# A nanobody against the ribonuclease VapC

The surface covered by this nanobody lay across two helical stretches of VapC, a ribonuclease from Gammaproteobacteria, and the loops and strands beside them. It mixed hydrophobic side chains, charged groups and exposed backbone.

Target sequence: MTGFMLDTDISSYIIRRRPAALAEKFQKHADSLCVSVMTAAELRFGAEKAGRPQLVELVEGFLERLAILDWTDGVCAHYARIRSALEQAGKPIGNMDLLIAAHAVSQRMTLVTNNLRHFAHVPGLKSEVWS

Starting nanobody: QVQLVESGGGLVQAGGSLRLSCAASGRTFGIGLMAWFRQAPGKEREFVAAVYWRGSTHYADSVKGRFTISRDNAKNTVFLQMNSLKPEDTAVYYCAAGNALLTDDFEAAAYYWGQGTQVTVSS

Co-folded model of the target and the binder:
């Protein structure tokens, strides 16, 4: 079974645009869609920063409808290995993206993103664009 | 793929109670929506109750206050507690699982369906 972890950007896109074209993908993968708790944190931060109660409701409605996976001790070794590899290659990524990528790798999940180049050099990461 | 197996159906007198269970087989990364539908003879299948991953619930007007849906995410199991049963509650009850990220229609959101369990409420 293949699991799919939505990154923060595609999650925000879903919340804002409700893309009908993705309905079949979401239905087909109904038992294997999740977000990292790090994505939940970023979405909640974005809503808090905006100061708009309606956005808070939209973010919480989205998060209510998906499995939110905890970032646990078992992710730590994957994070360290990935961070070391990216730094040695001179291709670091943002801290939150690194945490999310390591989480997806640790769970053997495909990361769903609209920005493949952001994650292109992460060792062991499978990623897809859903459009 | 997920297989849904309902249990707990049977014959009960009006005013009685019954608890349905539905187990989803296999490990999953989570099922965003679990729901119950029912179909009486000669009628279209209708929504009964739904519960999201984090526990928020929704009910058809005809069952509000009498039925309670809940779920155990560790066991991938959804329950329907049916109290104050009426003869019009007689139906085959179907467990459903799906994803409601892009739709407010629970039937459209459902992708996996159980084979159903019969509930018969005698007068």
């Amino acid at each position: 079974m293949t699991g799919f972890m939505l990154d923060t950007d595609i999650s925000s896109y879903i919340i804002r645009r409700r893309p009908a074209a993705l309905a079949e993908k979401f239905q087909k993968h109904a038992d294997s869609l999740c977000v990292s708790v790090m994505t939940a944190a970023e979405l909640r931060f974005g809503a808090e920063k905006a100061g708009r109660p309606q956005l808070v409701e939209l973010v919480e409605g989205f998060l209510e409808r998906l499995a939110i996976l905890d970032w646990t001790d078992g992710v730590c070794a994957h994070y360290a290995r990935i961070r070391s590899a990216l730094e040695q290659a001179g291709k670091p990524i943002g801290n939150m993206d690194l945490l999310i990528a390591a989480h997806a790798v640790s769970q053997r999940m495909t990361l769903v993103t609209n920005n493949l180049r952001h994650f292109a050099h992460v060792p062991g990461l499978k990623s897809e664009v859903w459009s | 793929q997920v297989q849904l197996v309902e249990s707990g159906g049977g014959l009960v007198q009006a005013g009685g109670s019954l608890r349905l269970s539905c187990a989803a087989s296999g490990r999953t990364f989570g099922i965003g929506l679990m729901a119950w539908f029912r179909q009486a003879p000669g009628k279209e299948r209708e929504f009964v109750a739904a519960v999201y991953w984090r526990g928020s619930t929704h009910y058809a007007d005809s069952v509000k206050g009498r039925f309670t849906i809940s779920r155990d995410n560790a066991k991938n199991t959804v329950f329907l507690q049916m109290n104050s049963l009426k003869p019009e509650d007689t139906a085959v009850y179907y467990c459903a699982a799906g994803n409601a990220l892009l739709t407010d229609d629970f039937e459209a959101a459902a992708y996996y369906w159980g084979q159903g369990t019969q509930v018969t409420v005698s007068s």

At the start, the binder's CDR1 lay against the target loop around D31, CDR2 ran along target E64 to A67, and CDR3 covered target R18, F26 and F62. Numbering is sequential along each chain and follows no antibody scheme. All structures and binding changes here were computed, not measured.

## 1. Y52→K/Y111→K/Y112→V

Y52 in CDR2 touched target E64 and hydrogen-bonded to R65. In CDR3, Y111 rested on target Q27 and K28, and Y112 on target D31. The predicted change in binding was a decrease, so the starting design remained the running best.

K52 and K111 formed salt bridges with target E64 and D31 respectively, and V112 still touched D31. However, K52 sat near the positive target R65, and CDR1 lost a backbone hydrogen bond. These costs may have outweighed the new charge pairs.

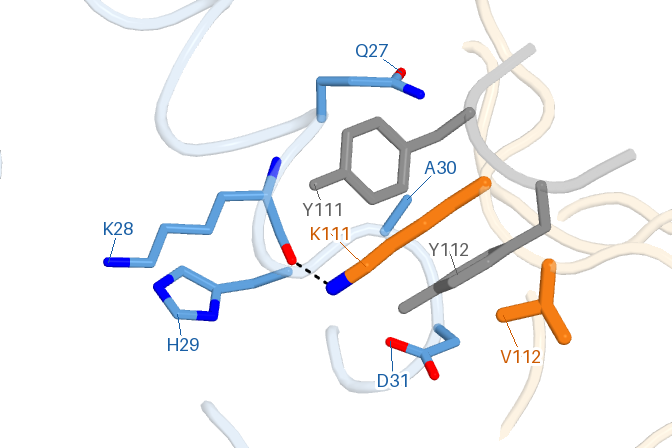
Y111→K/Y112→V beside target Q27, K28 and D31, with old side chains gray, new ones orange and target residues blue. Here and below, any dashes link polar atoms that lie close in one sampled model; some don't hold up in repeat predictions, and the text doesn't count them.

## 2. R27→T

R27 in CDR1 only grazed target M1. Applied to this binder, the mutation was predicted to benefit binding, and the mutant became the running best.

T27 settled against target D31, while neighbouring binder T28 gained hydrogen bonds to D31 and contact with target S32. The shorter side chain probably let CDR1 fit this loop better, although binder F29 left target M1 and G3.

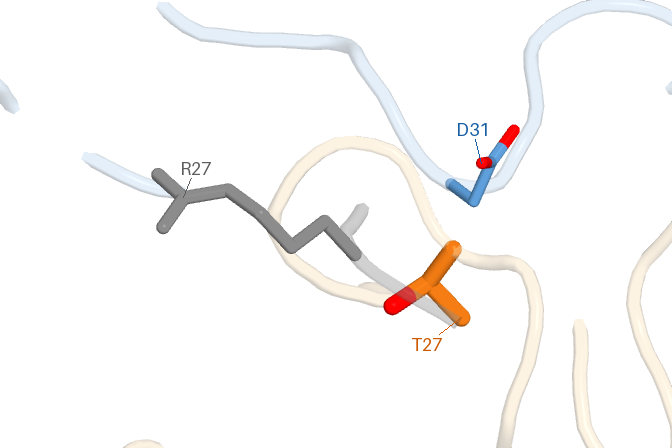
R27→T near target D31, with the old binder laid onto the new pose.

## 3. F29→L/I31→V

In CDR1, F29 made a backbone hydrogen bond to target D31 and touched S32, L33, C34, A67 and M109. Binder I31 leaned on target D31. With both side chains trimmed, binding was expected to improve, and the pair was carried forward.

L29 kept all those contacts except target A67, and V31 still met D31. No new contact explained the gain, though smaller hydrophobic residues may have fitted more easily.

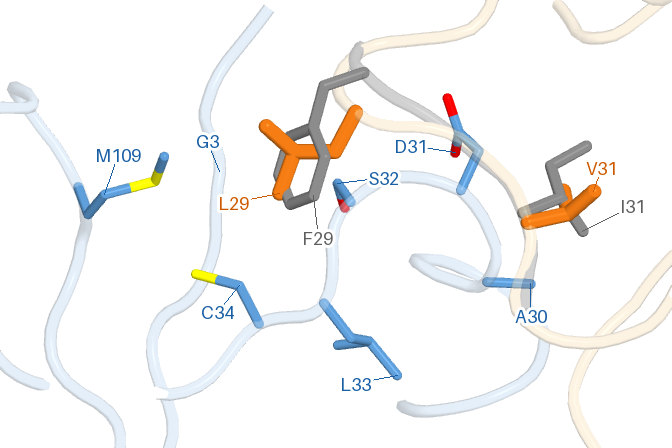
F29→L/I31→V against target D31, S32, L33, C34 and M109.

## 4. G32→W/Y111→H/Y112→H

G32 in CDR1 lightly touched target A30 and R65. Binder Y111 lay on target Q27 and A30, while Y112 skimmed the same region. With these mutations introduced, predicted affinity fell sharply, and they were discarded.

W32 reached target D31 and L66, H111 kept only target A30, and H112 hydrogen-bonded to target D31. Binder L29 lost its backbone bond, suggesting that the bulky tryptophan displaced CDR1, although the histidines may also have contributed.

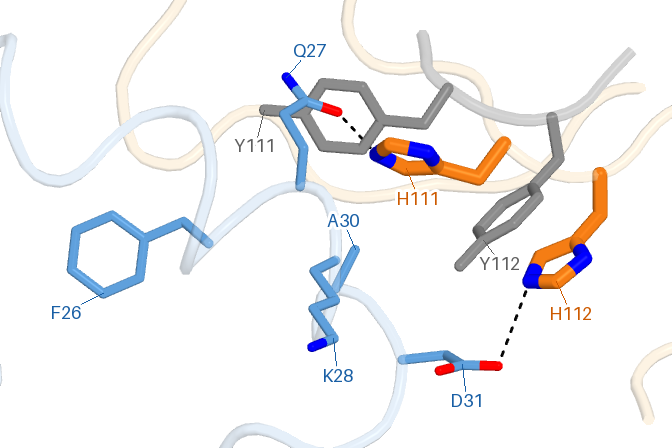
Y111→H/Y112→H beside target Q27, A30 and D31.

## 5. Y52→H/L101→I/Y112→R

Y52 hydrogen-bonded to target R65, L101 in CDR3 nestled among target F26, F62 and R65, and Y112 made only glancing contacts. The computed effect on binding was a large decrease, leaving the running best unchanged.

H52 touched target R65 without the hydrogen bond, I101 kept the leucine's partners and added others, and R112 found no stable partner. Binder N99 also lost its bond to the target F26 backbone. The missing hydrogen bonds may have mattered, but no single mutation could be blamed.

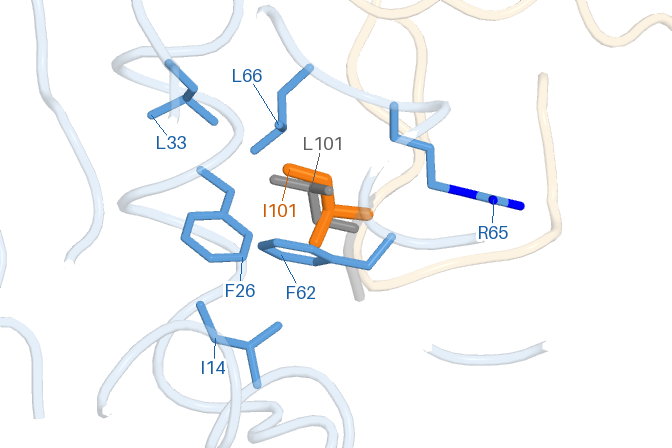
L101→I among target F26, F62, R65 and L66.

## 6. L29→A/R54→P/L101→M

L29 covered target S32 to C34 and M109, and L101 lay against target F26, F62 and R65. R54 in CDR2 paired its backbone with target E64 and touched I68. The combination was predicted to be highly detrimental to binding and was dropped.

The complex could not be modelled reliably, so the new contacts were unknown. On chemical grounds, alanine would remove packing surface, and proline, which lacks an amide hydrogen, could disturb backbone pairing.

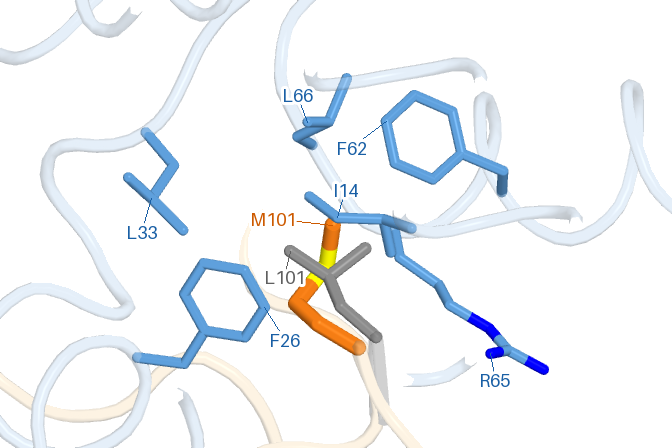
L101→M with target F26, F62 and R65.

## 7. G98→E/Y111→K/Y112→T

In CDR3, G98 brushed target A30, Y111 rested on target Q27 and A30, and Y112 lay loosely nearby. Once these were replaced, binding was expected to weaken greatly, and the running best stood.

No dependable binding arrangement emerged. A charged side chain may have been hard to accommodate in place of glycine, but losing both tyrosines was another possible cause.

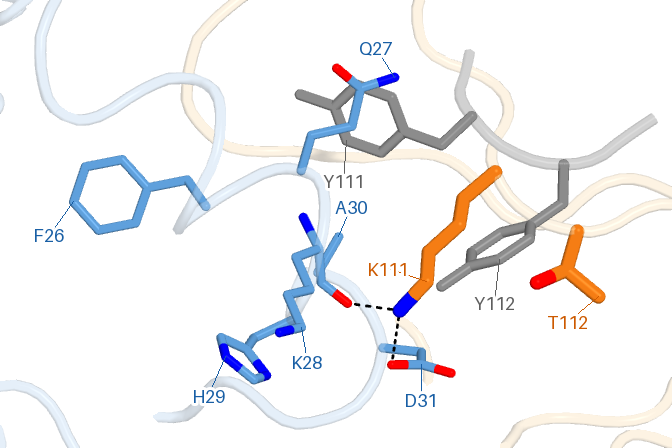
Y111→K/Y112→T with target F26 through D31.

## 8. L29→N/G32→Q

L29 lay on target S32, L33, C34 and M109, while binder G32 scarcely reached target A30 and R65. With the two amides introduced, modelled affinity dropped steeply, and neither was kept.

N29 retained the backbone bond to target D31 but none of the packing. Q32 bonded to the target R65 backbone, yet binder T27, G30 and V31 all lost contacts with target D31. As with the alanine mutant, removing the large hydrophobic side chain at position 29 plausibly loosened CDR1.

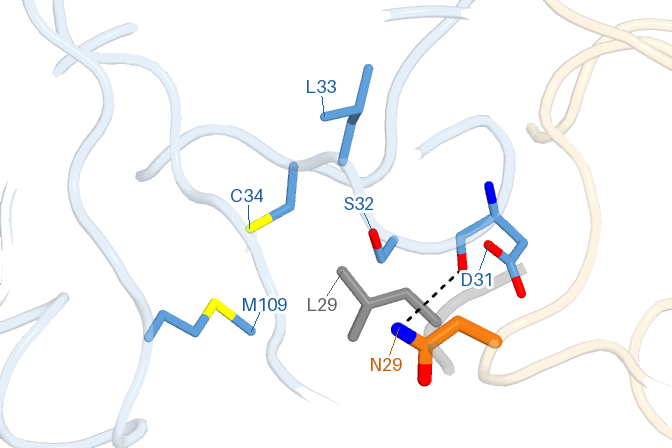
L29→N beside target D31, S32, L33, C34 and M109.

## 9. A100→W/L101→F

The backbone of A100 in CDR3 hydrogen-bonded to target R65, and L101 sat against target F26, F62 and R65. The predicted change was a large loss of binding, so the mutant was set aside.

W100 lay on target A23, F26 and Q27, while F101 met target I14, I15, G61 and F62. Binder R54 and N99 lost hydrogen bonds, and binder D104 lost its salt bridge to target R65. The two rings seemed to gain packing at the expense of the surrounding polar contacts.

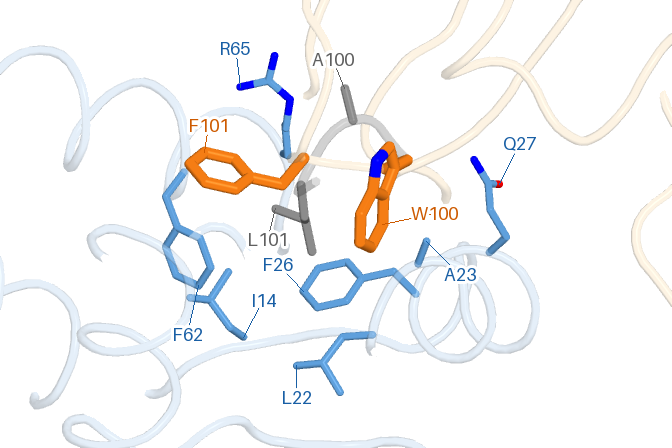
A100→W/L101→F among target I14, A23, F26, Q27 and F62.

## 10. G98→L/D104→Q

G98 hardly touched target A30, whereas D104 in CDR3 formed salt bridges with target R18 and R65. In this binder, the pair was predicted to harm binding severely and was not retained.

Neither new residue held a lasting contact, and binder L102 came away from target R18 and L22. Removing the negative charge between two arginines was a likely cost, though the glycine replacement could have added to it.

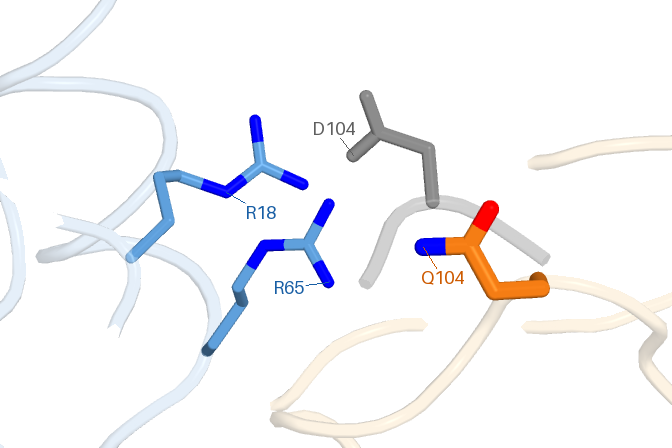
D104→Q beside target R18 and R65.

## 11. T27→V/N99→S/A100→S

T27 rested on target D31. In CDR3, N99 hydrogen-bonded to the target F26 backbone, and the A100 backbone to target R65. With these replaced, binding was expected to strengthen, and the mutant became the running best.

V27 only brushed target D31, and S100 preserved the bond to R65. S99 touched target A30, and the backbones of binder S99 and A109 both bonded to target Q27. Binder V31 and L101 gained packing too. CDR3 may have seated better, but the three contributions could not be separated.

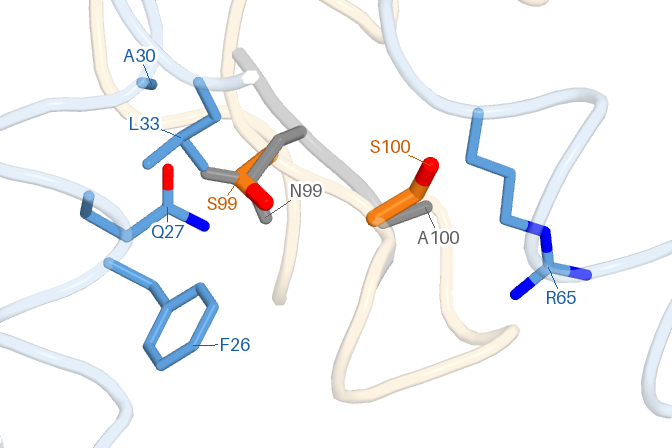
N99→S/A100→S near target F26, Q27, A30 and R65.

## 12. T28→I/S100→K/D104→E

T28 touched target M1 and S32 and bonded to D31 through both backbone and side chain. S100 bonded to target R65, and D104 bridged target R18 and R65. With these mutations, computed affinity fell a long way, and the running best was unchanged.

I28 lacked the hydroxyl that had bonded to target D31, K100 brought positive charge near target R65, and E104 held neither salt bridge. Negative charge alone seemed insufficient at position 104, although the nearby lysine may have interfered.

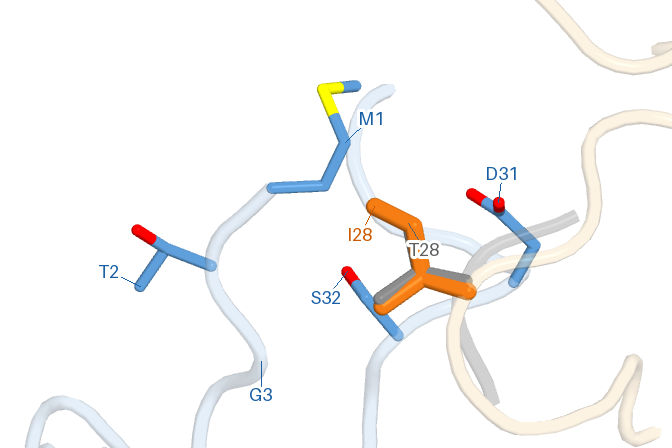
T28→I beside target M1, D31 and S32.

## 13. D104→R/Y111→S

D104 paired with target R18 and R65, while Y111 hydrogen-bonded to target E24 and lay on Q27. The modelled change in binding was a decrease, and the mutant was dropped.

R104 touched target R65 but placed like charge near both arginines, and S111 bonded to the target Q27 backbone. The lost salt bridges probably hurt, perhaps partly offset by new hydrogen bonds from binder S100 and Y112.

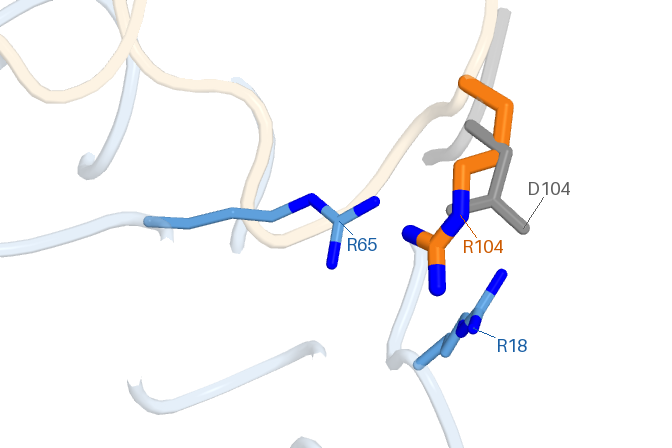
D104→R with target R18 and R65.

## 14. V27→I/G30→D/D104→L

In CDR1, V27 grazed target D31 and G30 paired with its backbone. Binder D104 held the two target arginines. Together, the mutations were predicted to be strongly detrimental to binding, and none was carried forward.

I27 and D30 kept the earlier contacts, while L104 merely rested on target R18. Binder Y52 and S99 each lost a hydrogen bond. The missing salt bridges again offered an explanation, and an acid beside target D31 may also have been unfavorable.

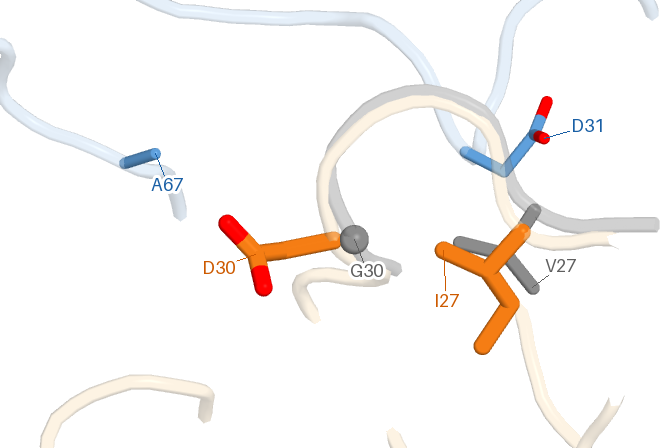
V27→I/G30→D near target D31 and A67.

## 15. W53→S/D104→W

W53 in CDR2 covered target L66 and A67 and paired with the E64 backbone, while D104 bridged target R18 and R65. With both replaced, predicted affinity declined sharply, so the running best stayed.

S53 bonded to the target E64 backbone but lost the ring's packing, and binder R54 lost its own backbone bond. W104 lay against both target arginines without balancing their charge. The mutant probably weakened two parts of the interface at once.

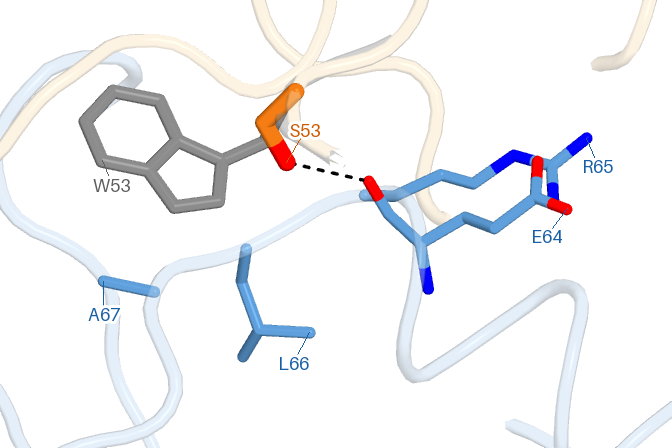
W53→S beside target E64 through A67.

## 16. L102→E

L102 in CDR3 sat in a patch formed by target R18, P19, L22, A23 and F26. With glutamate there, binding was expected to weaken, and leucine was retained.

E102 touched only target A23 and F26 and made no salt bridge with R18. Two binder hydrogen bonds to target Q27 also disappeared. This single mutation suggested that the patch preferred a hydrophobic partner despite its arginine.

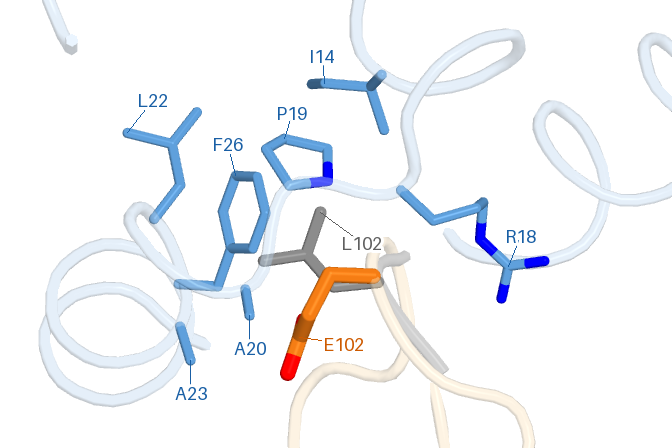
L102→E among target R18, P19, L22, A23 and F26.

## 17. R54→K/L102→I

R54 paired with the target E64 backbone and touched E64 and I68, while L102 occupied the patch between target R18 and F26. The predicted change in binding was essentially none, and the running best was kept.

K54 preserved the backbone bond, though it left target I68 and lay near the positive target R44. I102 kept all the leucine's partners except target L22. These conservative changes apparently preserved the interactions that mattered.

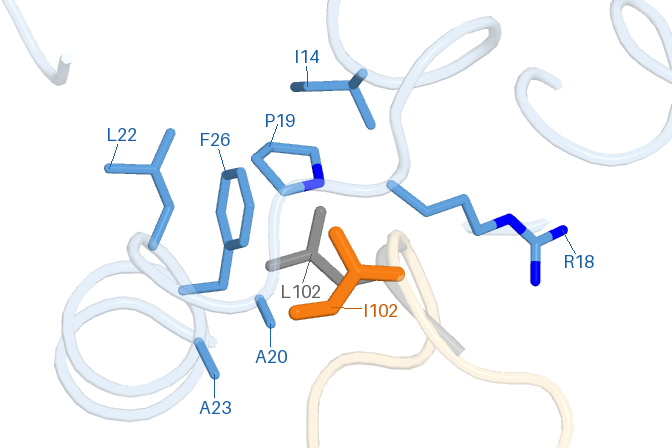
L102→I among target R18, P19, L22, A23 and F26.

## The final design and the target's preferences

The best design overall was mutant 11, which differed from the start by R27→V/F29→L/I31→V/N99→S/A100→S. It was predicted to bind far better than the starting nanobody, with a confidently modelled interface.

Final nanobody: QVQLVESGGGLVQAGGSLRLSCAASGVTLGVGLMAWFRQAPGKEREFVAAVYWRGSTHYADSVKGRFTISRDNAKNTVFLQMNSLKPEDTAVYYCAAGSSLLTDDFEAAAYYWGQGTQVTVSS

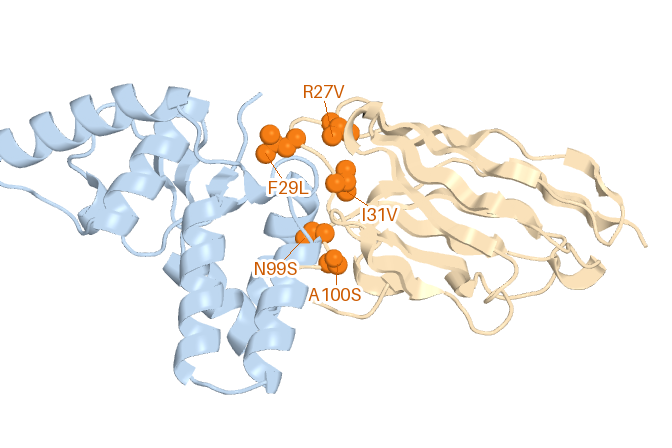
The final complex, with the target pale blue, the binder pale orange and side chains that differ from the start as orange spheres.

The predictions favored a compact CDR1 hydrogen-bonded to target D31, with threonine or valine at binder position 27, a hydroxyl at 28, leucine at 29, glycine at 30 and valine at 31. In CDR2, they favored Y52 bonded to target R65, W53 over target L66 and A67, and backbone pairing with target E64, which either arginine or lysine at position 54 supported.

In CDR3, the favored pattern was serine at 99 and 100, leucine at 101 and leucine or isoleucine at 102 around target F26, aspartate at 104 between target R18 and R65, and tyrosines at 111 and 112.

Predicted binding suffered in mutants that enlarged binder G32 or G98, put rings at 100 and 101, charged position 102, replaced D104 or brought positive charge near target R65. Most of these changes came in combination, so the preference for a hydrophobic residue at 102 was the most directly supported of them.